Q: The target is an alpha-L-rhamnosidase C-terminal domain-containing protein from Nocardia, possibly just one domain of it: MHQVERGATTIWETWDAYDDHGRGKGSHNHYAFGAVAQWLIEGIVGISPAEPGYRVVRVQPLVGGGITHAAATITTPFGRARSSWRLHGDRVELEVTIPPGATGDVRLGDGRAERVGSGAHGFEWKTG

The starting binder is a nanobody: EVQLVESGGGLVQAGGSLRLSCVASGITIRNHIMAWYRQPPGNERDWVATIFGGITGYADSVKGRFTVSRDNAKNTLYLQMNSLEPEDTATYYCWDLNNQIWGQGTLVTVSS

A model of the two together, with the target as the first chain:
Amino acid sequence: MHQVERGATTIWETWDAYDDHGRGKGSHNHYAFGAVAQWLIEGIVGISPAEPGYRVVRVQPLVGGGITHAAATITTPFGRARSSWRLHGDRVELEVTIPPGATGDVRLGDGRAERVGSGAHGFEWKTG
Amino acid sequence: EVQLVESGGGLVQAGGSLRLSCVASGITIRNHIMAWYRQPPGNERDWVATIFGGITGYADSVKGRFTVSRDNAKNTLYLQMNSLEPEDTATYYCWDLNNQIWGQGTLVTVSS
Repeated sequence: MHQVERGATTIWETWDAYDDHGRGKGSHNHYAFGAVAQWLIEGIVGISPAEPGYRVVRVQPLVGGGITHAAATITTPFGRARSSWRLHGDRVELEVTIPPGATGDVRLGDGRAERVGSGAHGFEWKTG
Repeated sequence: EVQLVESGGGLVQAGGSLRLSCVASGITIRNHIMAWYRQPPGNERDWVATIFGGITGYADSVKGRFTVSRDNAKNTLYLQMNSLEPEDTATYYCWDLNNQIWGQGTLVTVSS
């Protein structure tokens, strides 16, 4: 398994990806150039601000589509926030780190919504 | 009401081609991660292809034969299937990863 490390972002995949011009990216996901990085962070890893300035950090990973794990760390005004998930069969494991002074709004794939304080938090659910 | 409706399945001989469609209503799929899955008779559902933004990805078993695409103006996802083999026989499902919504499926049967 190969990791792509981009500014403290690590994304793991099990499929080849092609850009708009048909260029292959190999058998592991290599996020495409430019604007796709924002998609990966906010979409697949699921980190976004629920309030301006990241006072509330939204974590809502999008799991599936041939992608079996993804992680990103971003820098916020409150410090570093991280989301890391992994899919094994039908089971997802999610680890979330929320910086001091911020809260997390964690949206799980089974429909649960969890509000968490700073620090490290773990979650698990089954895919439908 | 959010719905994904697949169509375009049918009986086709090995070596043939088929184009599946998945029309979305109640949501706009432009910025969504959309996928095709298939379920062979008596087996579990398998990932086939995914599209998000300008990026596509494929399972090893279909690379070079299948192409996923999207028409945002028609809110429709497509799967072009070429060089079909009997092993491609399955019910094909469209999936919106963002909303976790499945379509009803369309049956593809590939005969020898």

Where do they meet?

A: At a hydrophobic patch on the target beside a glycine-rich loop. Every structure and effect here comes from structure prediction, with no binding measured. Numbering is sequential along each chain, not by an antibody scheme.

In the binder's CDR2, Phe52 lies against target Trp15, Trp39, Leu40 and Ile44, and Ile55 against target Trp15, Ala17 and Val36. Ile33 in CDR1 meets target Ile44 and Leu62. In CDR3, Leu97 covers target Leu62, Val63 and Gly64, with Trp95 also on that glycine. Framework Tyr37 and Trp47, along with CDR2 Thr50, hydrogen-bond to the backbone of target Gly65.

Q: With that as the working design, which way would binding move if it acquired A35K+L97S?

A: Downward, most likely. Binder Ala35 only grazes target Gly65, while binder Leu97 covers the adjoining stretch of loop. The variant has no reliable pose. Losing leucine's hydrophobic surface or crowding in a lysine could each be responsible.

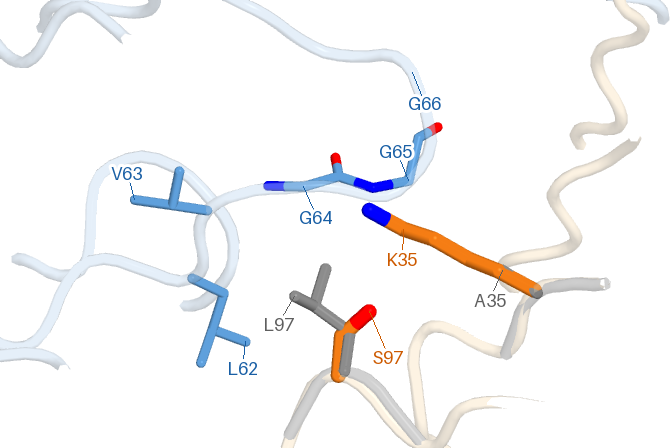
A35K+L97S near target Leu62, Gly64 and Gly65, with old side chains gray, new ones orange and target residues blue. These views use one predicted model apiece and draw its polar contacts as dashes; the text follows the consensus of the predictions, so the two can differ.

Q: Does I33F+L97F strengthen or weaken the complex?

A: It is predicted to weaken it. Both original side chains touch target Leu62, and the variant cannot be placed with confidence. Two rigid rings may fit poorly there despite being hydrophobic, though neither substitution is tested alone.

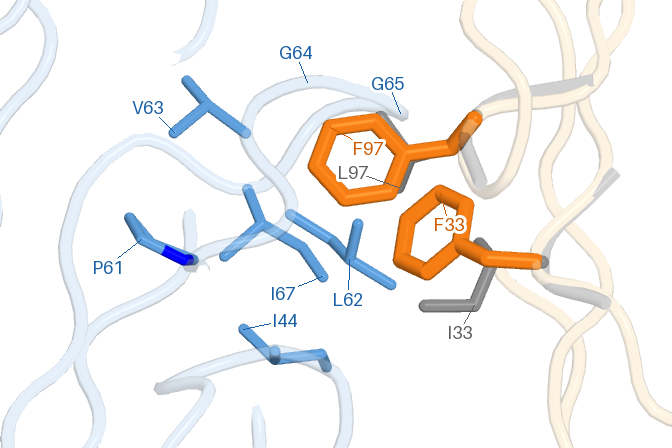
I33F+L97F beside target Ile44, Leu62 and Val63.

Q: Give me a call on T56V+G57Y: keep, cut, or indifferent?

A: Cut; predicted binding worsens. Both CDR2 residues start out skimming target Trp15, and binder Thr56 also brushes target Asp16. No dependable pose shows the new contacts, but replacing glycine with tyrosine may crowd or constrain the binder's loop.

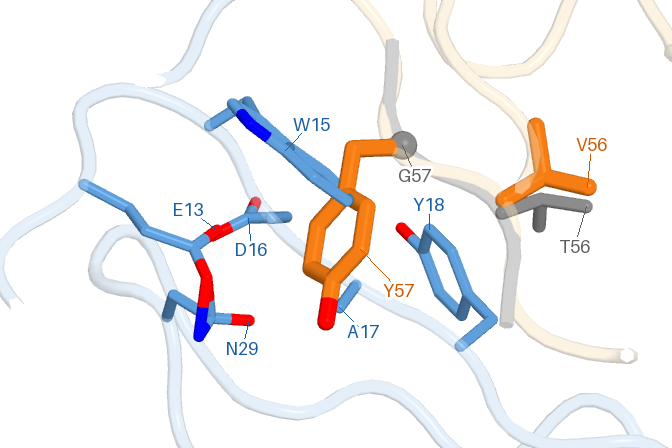
T56V+G57Y near target Trp15, Asp16 and Tyr18.

Q: Which binds more tightly, the F52Y variant or the working design?

A: The working design, by prediction. Binder Phe52 sits among target Trp15, Trp39, Leu40 and Ile44, and tyrosine yields no convincing pose. The only addition is a hydroxyl, which suggests a cost for taking a polar group out of water without supplying a hydrogen-bond partner.

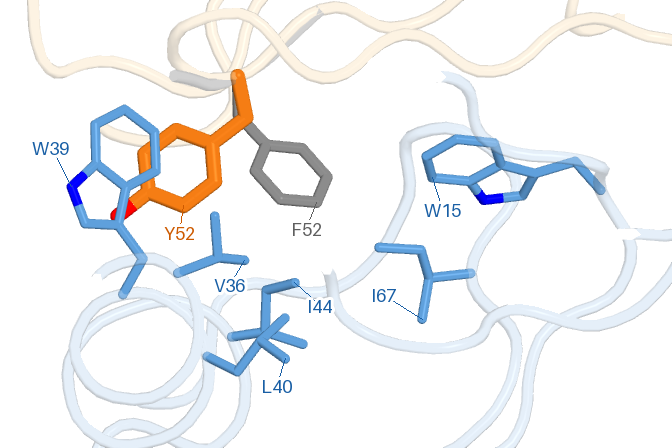
F52Y among target Trp15, Trp39, Leu40 and Ile44.

Q: Suppose the working design acquires F52Y+L97H. Where does binding go?

A: Down, in all likelihood. This step adds polarity at two hydrophobic contacts, one by target Leu40 and Ile44, the other by target Leu62, and leaves the placement uncertain. Histidine does not rescue the tyrosine, but its own effect is unresolved.

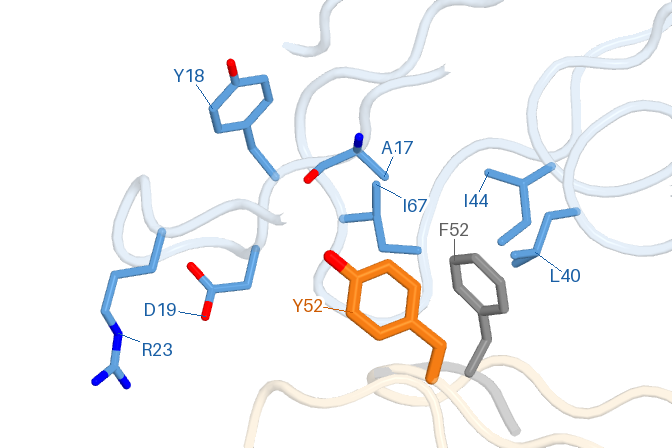
F52Y with target Tyr18, Leu40 and Ile44.

Q: Is the complex stronger or weaker with G53Y+G57R?

A: Neither, as modelled. The two binder glycines hardly reach the target. In a shifted pose, binder Tyr53 rests on target Val36, while binder Arg57 lies against target Trp12 and hydrogen-bonds to the backbone of target Gly66. Target Val36 also trades binder Ile55 for Phe52. The added contacts bring no clear benefit, so the pair is not carried forward.

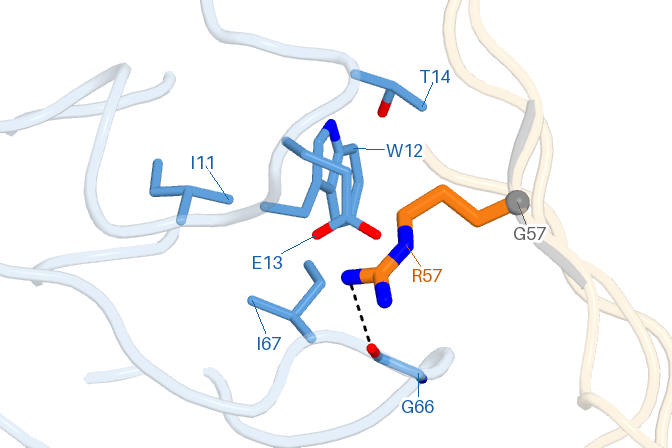
G57R beside target Trp12, Gly66 and Ile67.

Q: Keep, cut, or indifferent on F52D?

A: Cut; binding is expected to worsen. Aspartate removes the ring that meets the target's tryptophans, Leu40 and Ile44, and no trustworthy pose emerges. As with tyrosine, the likely problem is a polar group in nonpolar surroundings, this time carrying a charge.

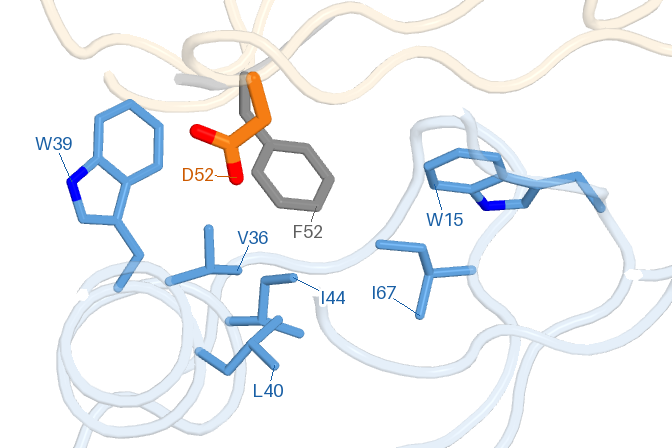
F52D among target Trp15, Trp39, Leu40 and Ile44.

Q: Compare T50D+G53F with the working design: which holds the target more tightly?

A: The working design is predicted to. Binder Thr50 hydrogen-bonds to the backbone of target Gly65, while binder Gly53 just brushes target Trp39. The variant's contacts are uncertain. Aspartate normally cannot donate a hydrogen bond as threonine can, which may matter, but the new phenylalanine could also contribute.

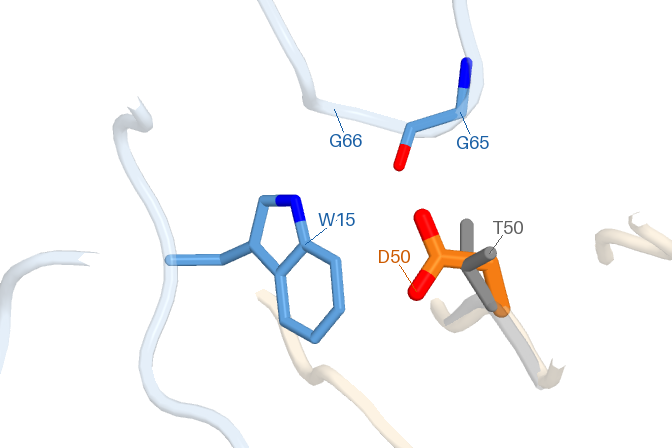
T50D near target Trp15, Gly65 and Gly66.

Q: Which direction would binding take with F52V+I55F?

A: Upward, most likely, and this becomes the working design. Binder Val52 retains only target Trp39 from the old ring's contacts. Binder Phe55 keeps target Ala17 and Val36, and exchanges target Trp15 for Tyr18. The larger aromatic surface at 55 may outweigh the loss at 52, though the substitutions are not separated.

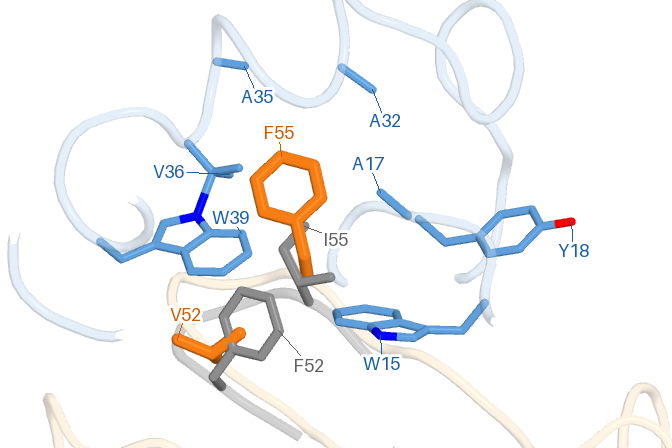
F52V+I55F beside target Ala17, Tyr18, Val36 and Trp39.

Q: Does T50Q+G54N strengthen or weaken that complex?

A: It weakens it greatly in the prediction. In the working design, binder Thr50 bonds to target Gly65, and binder Gly54 shares a backbone hydrogen bond with target Asp20. The variant has no credible pose. Glutamine may be too long for threonine's place, but the asparagine cannot be ruled out.

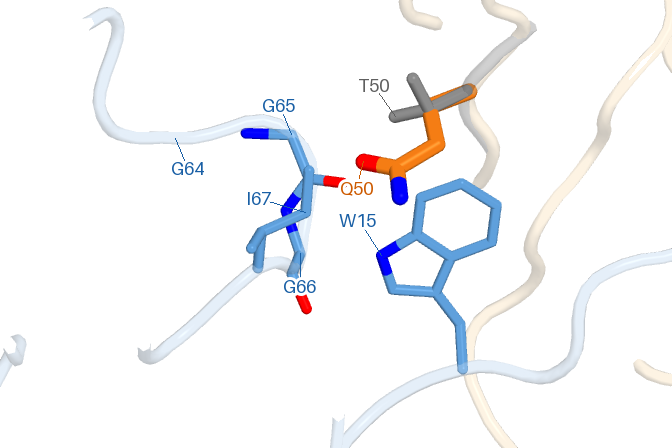
T50Q near target Gly64, Gly65 and Gly66.

Q: What is the call on G57F?

A: Cut; computed binding falls sharply. Binder Gly57 has only glancing contact with target Trp15 and Asp16, and the variant cannot be placed reliably. Both steps with a ring here fare poorly, whereas the one with arginine is neutral, so rigid bulk may be harder to accommodate than a flexible chain.

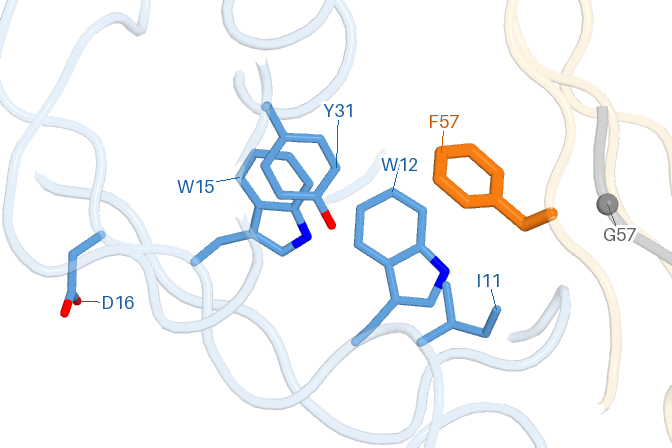
G57F with target Trp12, Trp15 and Asp16.

Q: Which binds more tightly, G54S+F55Y or the working design?

A: Neither; they look equivalent in the model, so the working design stays. Binder Ser54 loses the backbone bond to target Asp20. Binder Tyr55 keeps target Val36 but leaves Ala17 and Tyr18. The contacts do not explain why these losses cost so little.

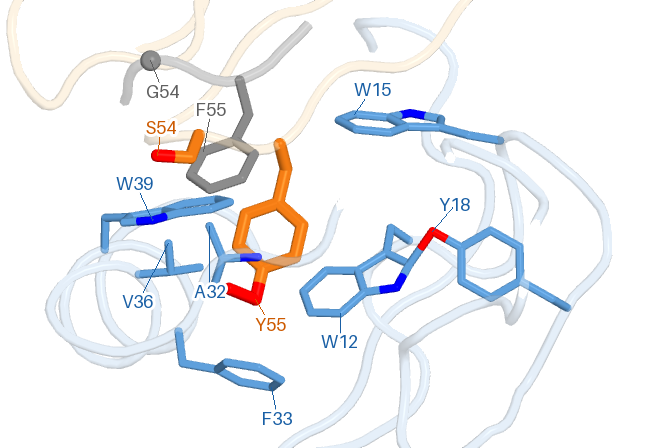
G54S+F55Y near target Tyr18, Val36 and Trp39.

Q: If the working design acquires T56K, where does binding move?

A: Probably nowhere, and the substitution is not kept. Binder residue 56 bonds to target Tyr18 backbone to backbone with either side chain, which plausibly explains the tolerance. Binder Phe55 gains contact with target Trp39, and binder Tyr58 with target Tyr18, without evident benefit.

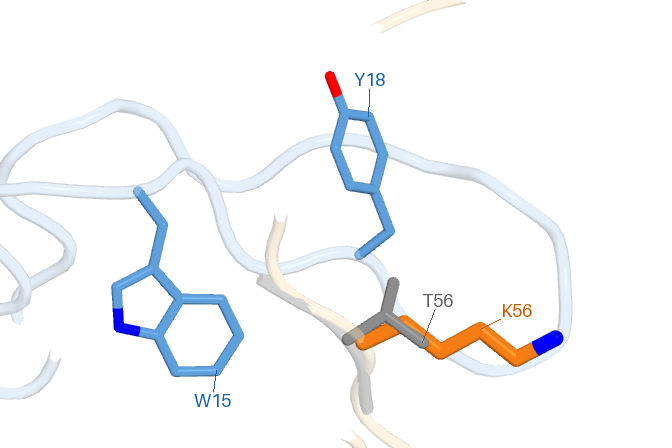
T56K beside target Trp15 and Tyr18.

Q: Does I33M+G54L strengthen or weaken the complex?

A: It is predicted to strengthen it, and both substitutions join the working design. Binder Ile33 touches only target Ile44 at this stage, whereas Met33 reaches target Trp15, Leu62 and Ile67. Binder Leu54 gives up the bond to target Asp20 and finds no lasting partner.

The pose shifts too: binder Val52 gains target Leu40, binder Phe55 gains target Phe33, and binder Leu97 trades target Leu62 for Gly64. Methionine's flexible, unbranched chain may fit where isoleucine and phenylalanine fit less well, although Leu54 could help by reshaping CDR2.

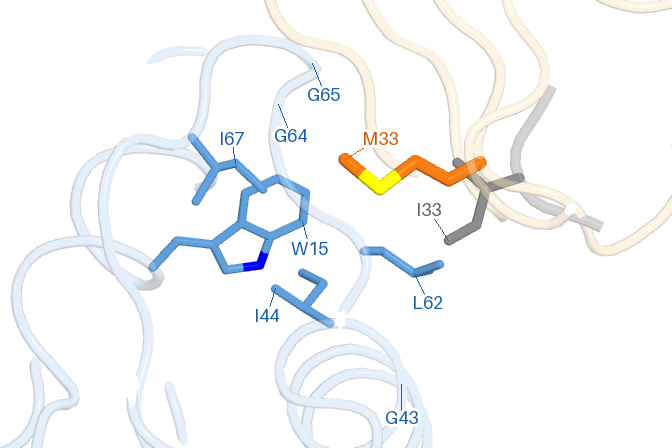
I33M among target Trp15, Ile44, Leu62 and Ile67.

Q: Keep, cut, or indifferent on V52D+F55R?

A: Cut; predicted binding is far worse. Binder Val52 now meets target Trp15 and Leu40, and binder Phe55 meets target Phe33, Val36 and Leu40. With both positions charged, no reliable pose remains, probably because this nonpolar surface cannot replace the water around the charges.

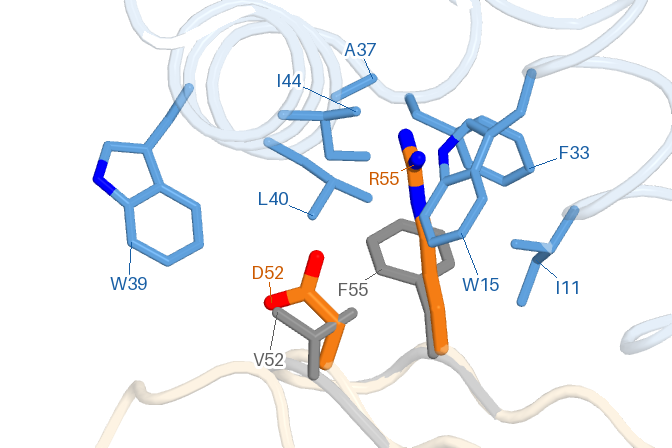
V52D+F55R near target Trp15, Phe33 and Leu40.

Q: Compare V52F with the working design: which binds more tightly?

A: The V52F variant, by prediction, so it is carried forward. Where valine touches target Trp15 and Leu40, phenylalanine spans target Trp39, Leu40, Gly43, Ile44 and Leu62. As the pose shifts, binder Leu97 regains target Leu62 and binder Phe55 leaves target Phe33. This lone substitution restores the starting residue, suggesting that the ring fills the patch better and that the earlier gain may have come despite valine.

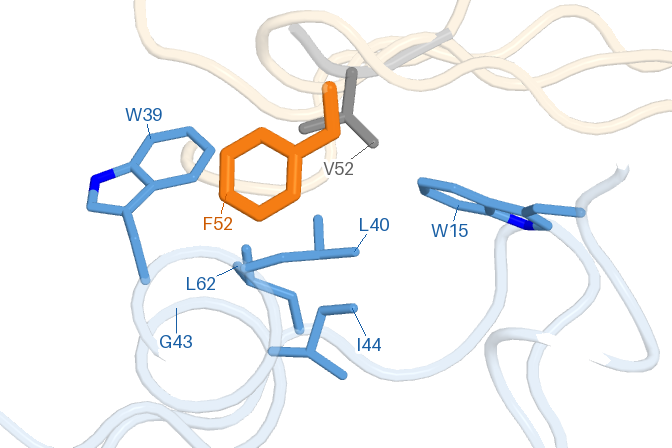
V52F among target Trp39, Leu40, Gly43, Ile44 and Leu62.

Q: Which design comes out best overall?

A: The one carrying I33M+G54L+I55F relative to the start: EVQLVESGGGLVQAGGSLRLSCVASGITIRNHMMAWYRQPPGNERDWVATIFGLFTGYADSVKGRFTVSRDNAKNTLYLQMNSLEPEDTATYYCWDLNNQIWGQGTLVTVSS

Its predicted binding is far better than the starting design's, with moderate confidence in the modelled interface.

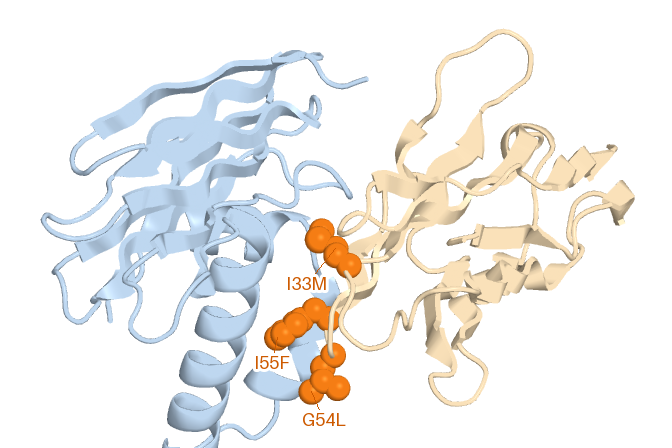
The whole final complex, with the target pale blue, the binder pale orange and the side chains of I33M+G54L+I55F as orange spheres.

Q: What does this target want from a binder?

A: The predictions favor hydrophobic side chains on its helices and neighboring loops. The clearest case is binder Phe52, centered on target Trp39, Leu40 and Ile44. Binder Phe55 ends up against target Trp12, Trp15 and Leu40, and binder Met33 against target Leu62 and Ile67, though each arrives as half of a pair.

Along the target's glycine-rich loop, the favored design retains binder Tyr37, Trp47 and Thr50 as hydrogen-bond partners for the Gly65 backbone. Binder Leu97 covers target Leu62 and Gly64, and binder Asn98 also touches that leucine. Binder positions 54 and 56 appear more tolerant.

The predictions disfavor a hydroxyl or negative charge at binder position 52 and an aromatic ring at 57. On the weaker evidence of paired substitutions, they also discourage replacing binder Thr50 or Leu97, putting a ring at 33, or adding positive charge at 35 or 55.